This site on a RelE/ParE family type II toxin from Chitinophagaceae poses a mixed chemical problem: a nanobody has to fit helices bearing aromatic, aliphatic and charged side chains, along with a neighbouring strand and its polar backbone.

Target: MEKEIVWTKQAEADFWDIVTYLKECWPPEVLTRFEKALLVKTQLLQKQPSIGFKSHKHSRFRKTFVTKYYAIIYTVKKEQLVILRVVHVRMK

Starting nanobody: QVQLVESGGGLVQAGGSLRLSCAASGRTGILYAVGWFRQAPGKEREIVGAINLGNGKTYYADSVRGRVTISRDYAQNTVYLQMNSLKPEDTAVYYCAAITPFRSGRLYNEALYAYWGQGTQVTVSS

The predicted pose of the binder on its target:
Amino acid sequence: MEKEIVWTKQAEADFWDIVTYLKECWPPEVLTRFEKALLVKTQLLQKQPSIGFKSHKHSRFRKTFVTKYYAIIYTVKKEQLVILRVVHVRMK
Amino acid sequence: QVQLVESGGGLVQAGGSLRLSCAASGRTGILYAVGWFRQAPGKEREIVGAINLGNGKTYYADSVRGRVTISRDYAQNTVYLQMNSLKPEDTAVYYCAAITPFRSGRLYNEALYAYWGQGTQVTVSS
């Protein structure tokens, strides 16, 4: 059974901040690619919630890339996958 | 933040075909899936079919399986419902609706659809 995906309010805010940045600073196709990659990743997580790596700091959280520049942080519950944050990938 | 507008409804003879369009505007980057629903006079609203915009996977209700096809045009932010071999029983108001990534799951689950169009009338005469 595929899990329901639910985003926290903070994760939604993260998403809109990224959309705003990409719209202001990049050609439209960059935003389109980010949005499509996010949709594809969330679909994959519904079927395979364990594909993300465990968070270095919080073992109950997992992290998976959406693009080479952005990742989602999420946790898996019995009937839901909860998206906690969408973050820029740090190179440090 | 998303507006959905149905078009293409009208009067058609039994056995005929009709293509409905669902045009999305506004913050369309948040659309996870689009579904088509219908409500006939005196009946509960029911799903006709849906498409996942990320992977193209489709769902069709058993009552219309084999007679409808859902497709999309990324450039125009439009989802189509092609209906063939129409029957008088297909007479209904048809709605498009959308699921966002913020709450998503099984496409047949009406409760997940956050945005709804106002509907377009389809009338199939004998």

All structures and outcomes here are computed, and none is a laboratory measurement. Numbering runs sequentially along each chain rather than by an antibody scheme. Residues belong to the nanobody unless marked as the target's.

### Mutant 1: S104->A, L112->P

In CDR3, S104 forms a backbone hydrogen bond with target I5, and L112 grazes target E4. Computed binding drops sharply, and no reliable pose emerges. Either the lost hydroxyl or the proline's constraint could be responsible.

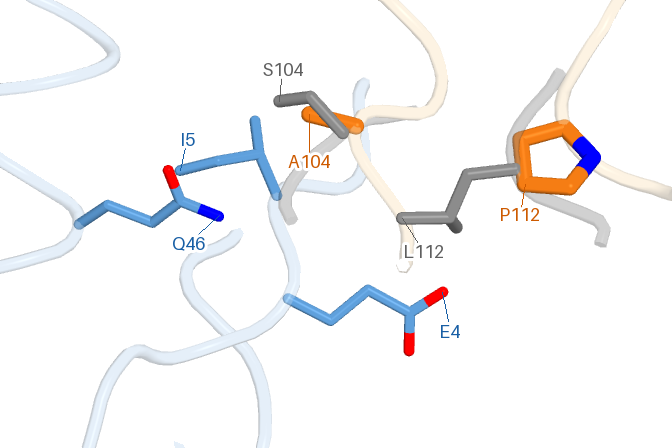
S104->A and L112->P near target E4, I5 and Q46, with old side chains gray, new ones orange and target residues blue. Throughout, dashed lines are the polar contacts of just the one model drawn; the discussion ignores those that don't recur across predictions.

### Mutant 2: S104->T, R106->P

S104 again starts paired with target I5, while R106 in CDR3 brushes target M1. These substitutions are predicted to boost binding, giving a new incumbent. T104 keeps the backbone bond, packs against target T42 and hydrogen-bonds to target Q46; P106 only skims target E2. Framework Y74 loses target K36. Threonine's contacts plausibly help, though proline may also stiffen the loop.

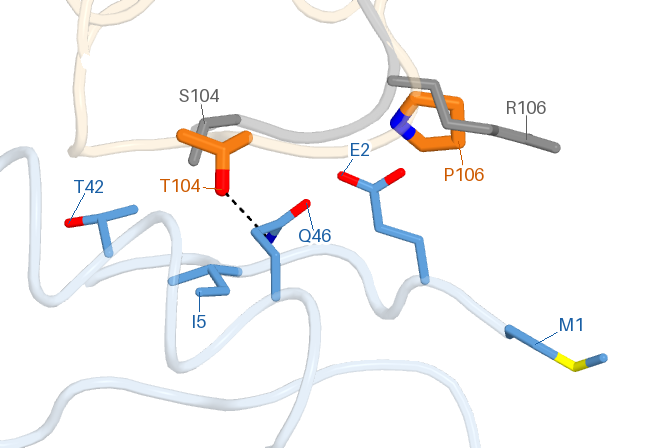
S104->T and R106->P with target M1, E2, I5, T42 and Q46.

### Mutant 3: L31->V, Y32->F

In CDR1, L31 grazes target L39, and Y32 lies against target L39, T42 and Q43. Computed binding goes down. V31 makes no lasting contact, and F32 retains only target L39. The tyrosine hydroxyl may suit this partly polar patch, but its effect is not isolated.

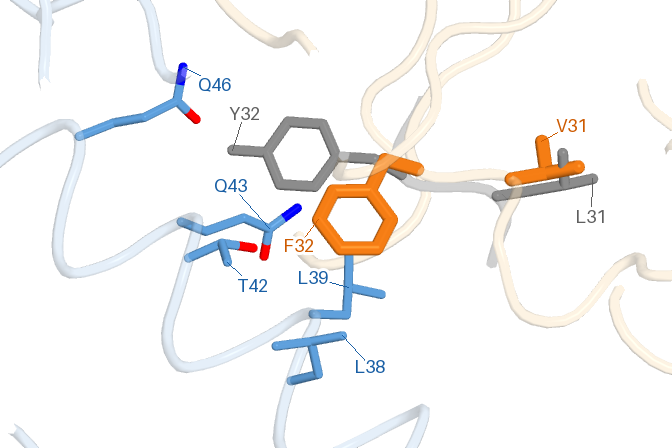
L31->V and Y32->F with target L39, T42, Q43 and Q46.

### Mutant 4: G29->S, T104->E

G29 in CDR1 lightly touches target E35 and L39; T104 engages target I5, T42 and Q46. The pair is predicted to diminish binding greatly, leaving no dependable pose. Glutamate may be too long or too charged for threonine's place.

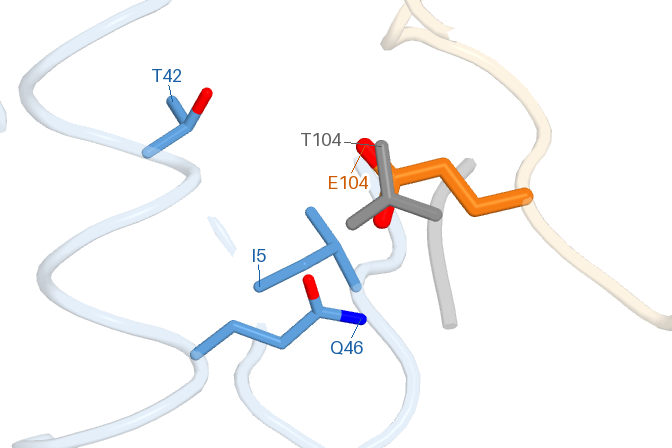
T104->E with target I5, T42 and Q46.

### Mutant 5: R27->K, F102->Y

R27 in CDR1 rests on target W16 and forms a salt bridge with target E35, close to the like charge of target K23. F102 in CDR3 sits among target W7, E12, F15 and W16. Computed binding falls steeply. Both substitutions are conservative, and without a trustworthy pose, contacts cannot explain the loss.

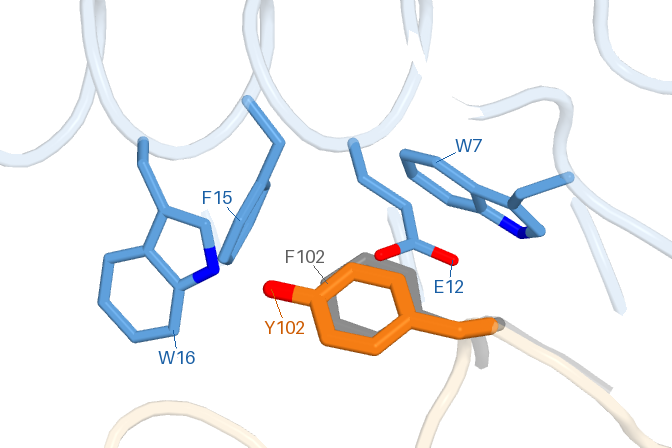
F102->Y with target W7, E12, F15 and W16.

### Mutant 6: G29->V

G29 has only glancing contact with target E35 and L39. Valine is predicted to diminish binding. It reaches target W16, while I30 shifts from that ring toward target E35 and L39, and Y32 loses target T42. The adjacent branched side chains may compete for space.

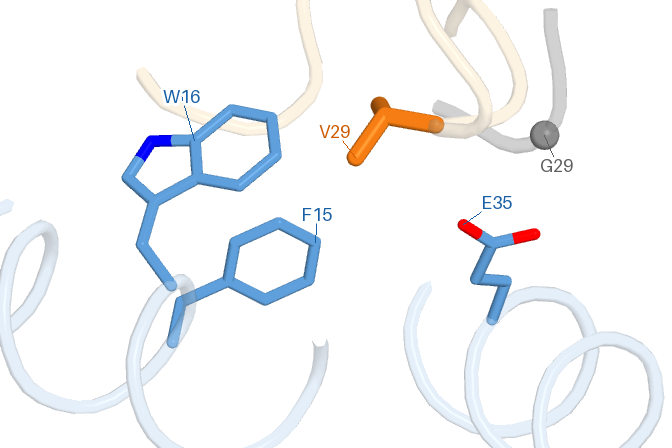
G29->V with target F15, W16 and E35.

### Mutant 7: F102->L, T104->N

F102 covers the target's aromatic patch and pairs with the backbone of target W7; T104 meets target I5, T42 and Q46. Computed binding goes far down, with no clear pose. Losing the ring, threonine's branched shape or both may unsettle CDR3.

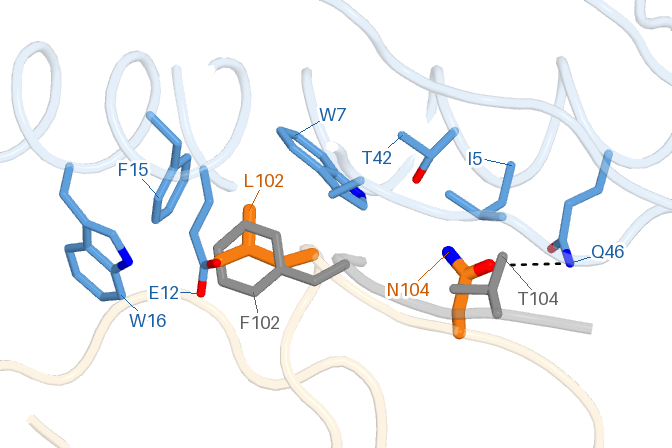
F102->L and T104->N with target I5, W7, F15, W16, T42 and Q46.

### Mutant 8: G105->P

G105 in CDR3 skims target E2, E4 and Q46. Proline is predicted to diminish binding severely, and the placement becomes uncertain. The loop probably needs a backbone shape or close clearance that glycine allows.

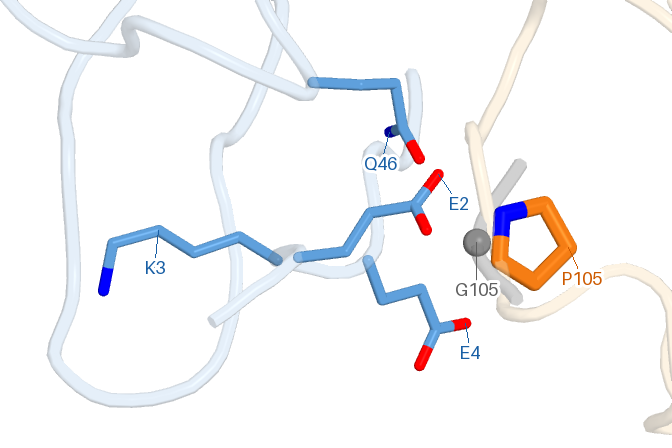
G105->P laid onto the incumbent's pose, near target E2, K3, E4 and Q46.

### Mutant 9: T104->Y, G105->E

T104 contacts target I5, T42 and Q46, while G105 passes close to target E2 and E4. Computed binding plunges, and no reliable complex results. Tyrosine may be too bulky, and glutamate both replaces a flexible residue and brings negative charge toward acidic neighbours.

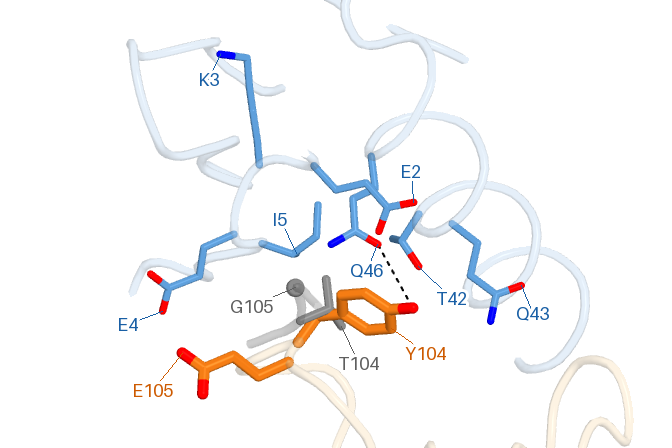
T104->Y and G105->E with target E2, E4, I5, T42 and Q46.

### Mutant 10: P101->I

P101 in CDR3 touches target L38 and L39, and its backbone hydrogen-bonds to target W7. Computed binding goes up, and this mutant becomes the incumbent. I101 keeps that bond and nestles against target W7, F15 and L38, while R103 gains target V6. Isoleucine likely fills the hydrophobic space between strand and helices better.

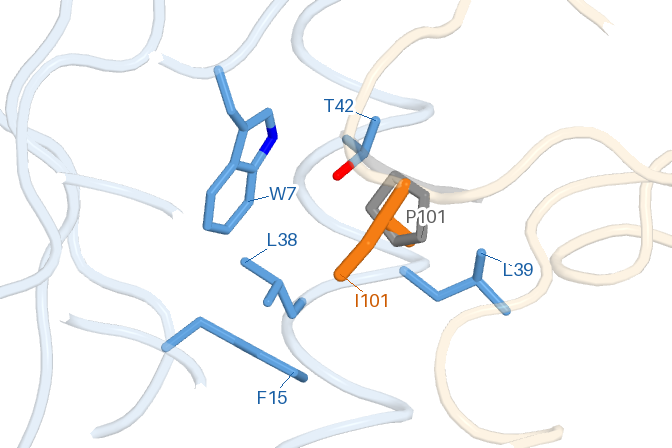
P101->I with target W7, F15, L38, L39 and T42.

### Mutant 11: F102->L

The F102 ring spans target W7, E12, F15 and W16. Leucine alone is predicted to diminish binding sharply. The side chain loses target F15 and W16, and the backbone bond to target W7 disappears. Packing of I101 against target W7 and R103 against target E4 goes too, suggesting that the ring seats this whole segment.

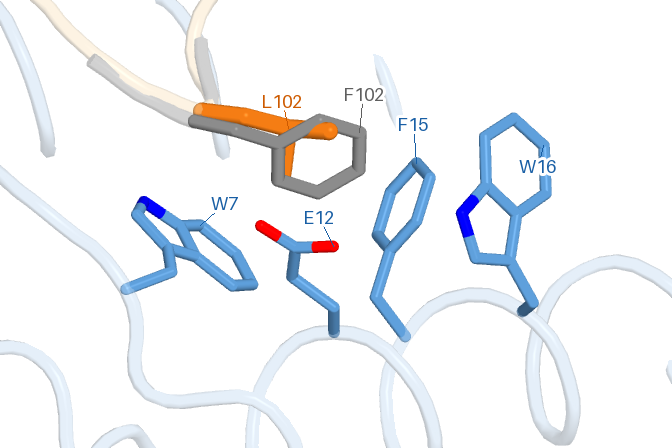
F102->L with target W7, E12, F15 and W16.

### Mutant 12: I101->F, F102->M

I101 lies against target W7, F15 and L38, beside F102 on the aromatic patch. The result is a large fall in computed binding, without a credible pose. Phenylalanine may crowd position 101, and methionine lacks a flat face for position 102.

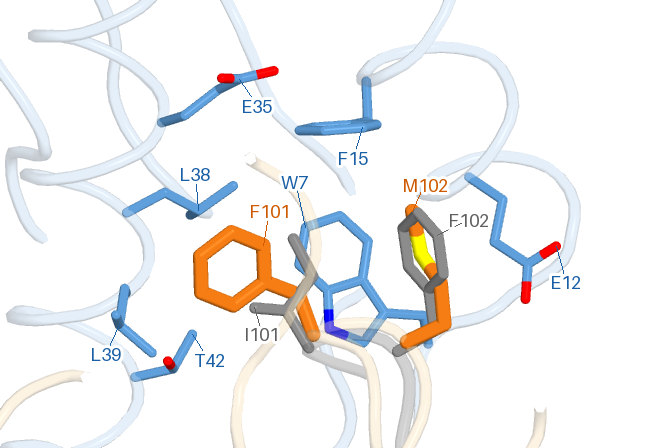
I101->F and F102->M with target W7, E12, F15, L38 and L39.

### Mutant 13: I30->M, Y32->W

In CDR1, I30 touches target F15 and W16, and Y32 touches target L39, T42 and Q43. Computed binding declines. Both positions keep their partners and W32 adds target Q46, but R103 loses target V6 and L112 loses target E4. The added bulk may nudge CDR3 out of place.

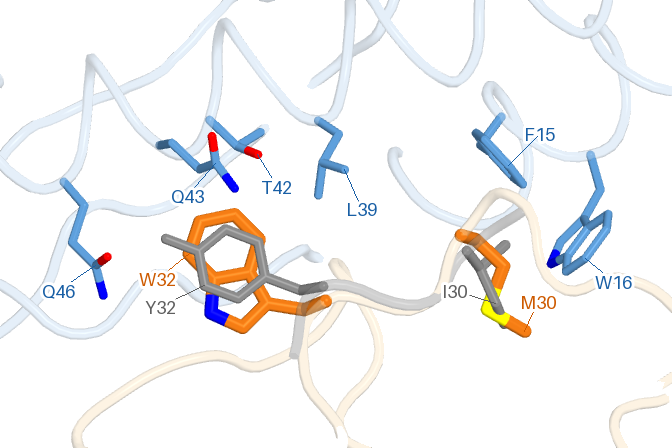
I30->M and Y32->W with target F15, W16, L39, T42, Q43 and Q46.

### Mutant 14: G29->F, V34->M

G29 just reaches target E35, and V34, also in CDR1, has no stable target contact. Together the substitutions are predicted to diminish binding greatly. F29 gains target F15, W16, V19 and E35, yet the R27 salt bridge breaks, Y32 loses target T42 and R103 loses target V6. The ring may displace its neighbours, or M34, still off the interface, may disturb the fold.

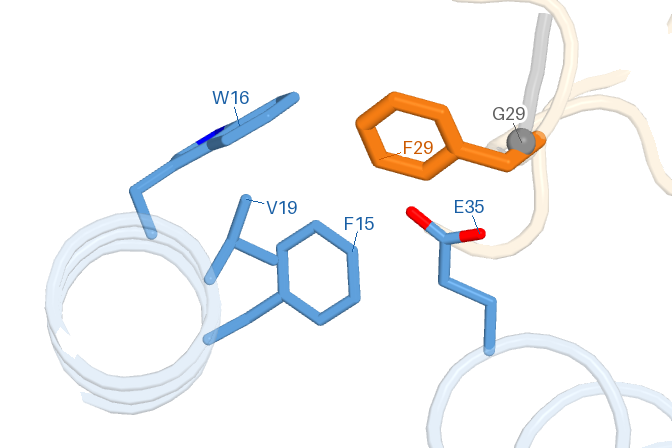
G29->F with target F15, W16, V19 and E35.

### Mutant 15: I30->M, I101->Y

I30 rests on target F15 and W16, and I101 on target W7, F15 and L38. Computed binding drops heavily, leaving the pose unresolved. A large, polar-tipped ring may fit poorly at 101, although methionine could contribute.

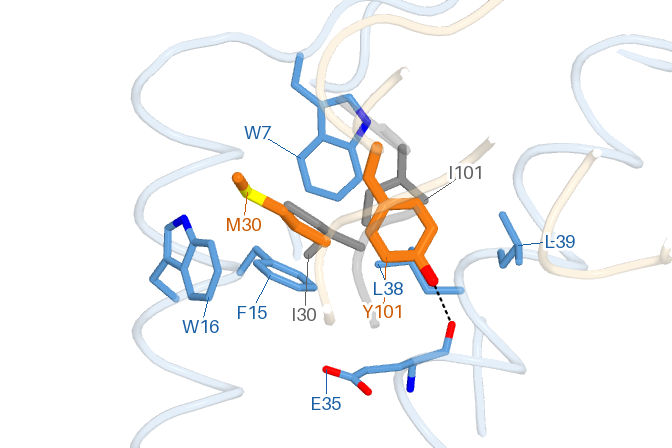
I30->M and I101->Y with target W7, F15, W16, L38 and L39.

### Mutant 16: F102->W, T104->S

F102 occupies the aromatic patch, while T104 hydrogen-bonds to target I5 and Q46. Computed binding is essentially unchanged, so the incumbent stays. W102 preserves phenylalanine's contacts, and S104 keeps the backbone bond but loses target Q46. Y32 also loses target T42, and I101 target L38. Both substitutions may be tolerated, or one may offset the other.

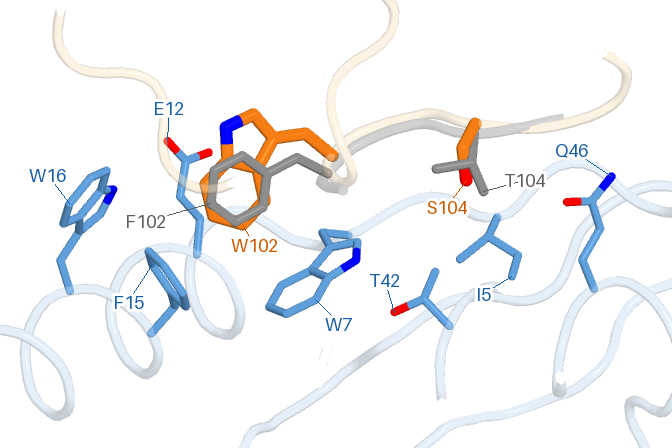
F102->W and T104->S with target I5, W7, F15, W16, T42 and Q46.

### Mutant 17: G105->R

G105 brushes target E2, K3, E4 and Q46. Arginine is predicted to diminish binding drastically, with no settled pose despite the nearby acids. As with proline, the likely issue is space or backbone geometry.

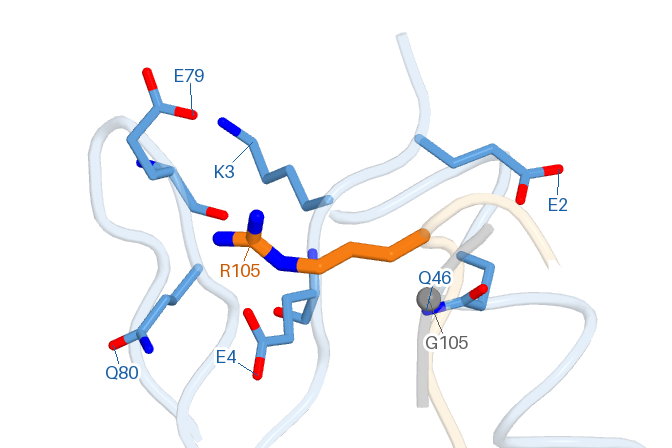
G105->R laid onto the incumbent's pose, near target E2, K3, E4, Q46, E79 and Q80.

### Mutant 18: G29->V, I30->G

G29 grazes target E35, while I30 sits on target F15 and W16. Computed binding rises, making this the incumbent. V29 packs against target F15, V19, L31 and E35, and the G30 backbone hydrogen-bonds to target E35. R27 loses its salt bridge, I101 gains target L39, and N55 replaces N52 as the CDR2 partner of target Q43. Since valine alone lowered predicted binding in an earlier background, removing the I30 side chain probably gives it room.

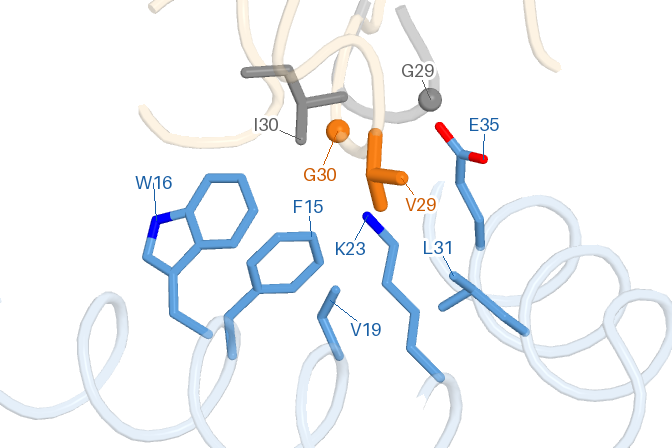
G29->V and I30->G with target F15, W16, V19, K23, L31 and E35.

### What the predictions favor

The best design is mutant 18, which carries G29->V, I30->G, P101->I, S104->T and R106->P. Its interface is confidently modelled, and its computed binding is far above that of the start.

Final nanobody: QVQLVESGGGLVQAGGSLRLSCAASGRTVGLYAVGWFRQAPGKEREIVGAINLGNGKTYYADSVRGRVTISRDYAQNTVYLQMNSLKPEDTAVYYCAAITIFRTGPLYNEALYAYWGQGTQVTVSS

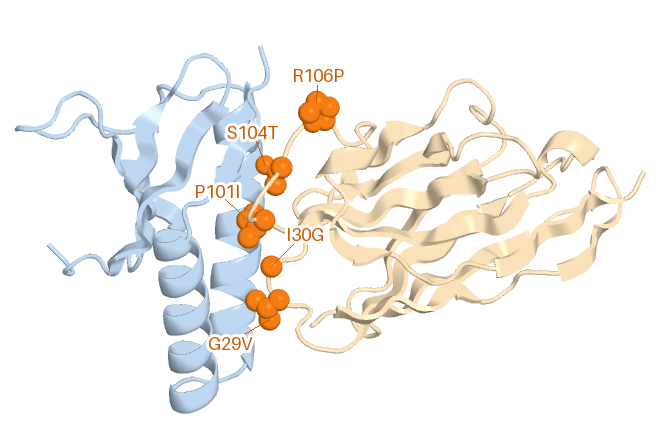
The final complex, with the target pale blue, the nanobody pale orange and side chains that differ from the start as orange spheres.

The predictions favor a CDR3 that hydrogen-bonds through its backbone to target I5 and W7. It does best with a branched aliphatic residue at 101, phenylalanine at 102 (tryptophan is comparable alongside S104), a small hydroxyl residue at 104 and glycine at 105, while R103 pairs with target E4. In CDR1, they favor valine at 29 next to glycine at 30, with R27 on target W16 and tyrosine at 32 against target L39, T42 and Q46.

They disfavor leucine at 102, replacing G105, and enlarging 29 while I30 remains. Aromatic rings at 101, larger residues at 104 and replacements for Y32 also look unpromising, though that evidence comes only from paired substitutions.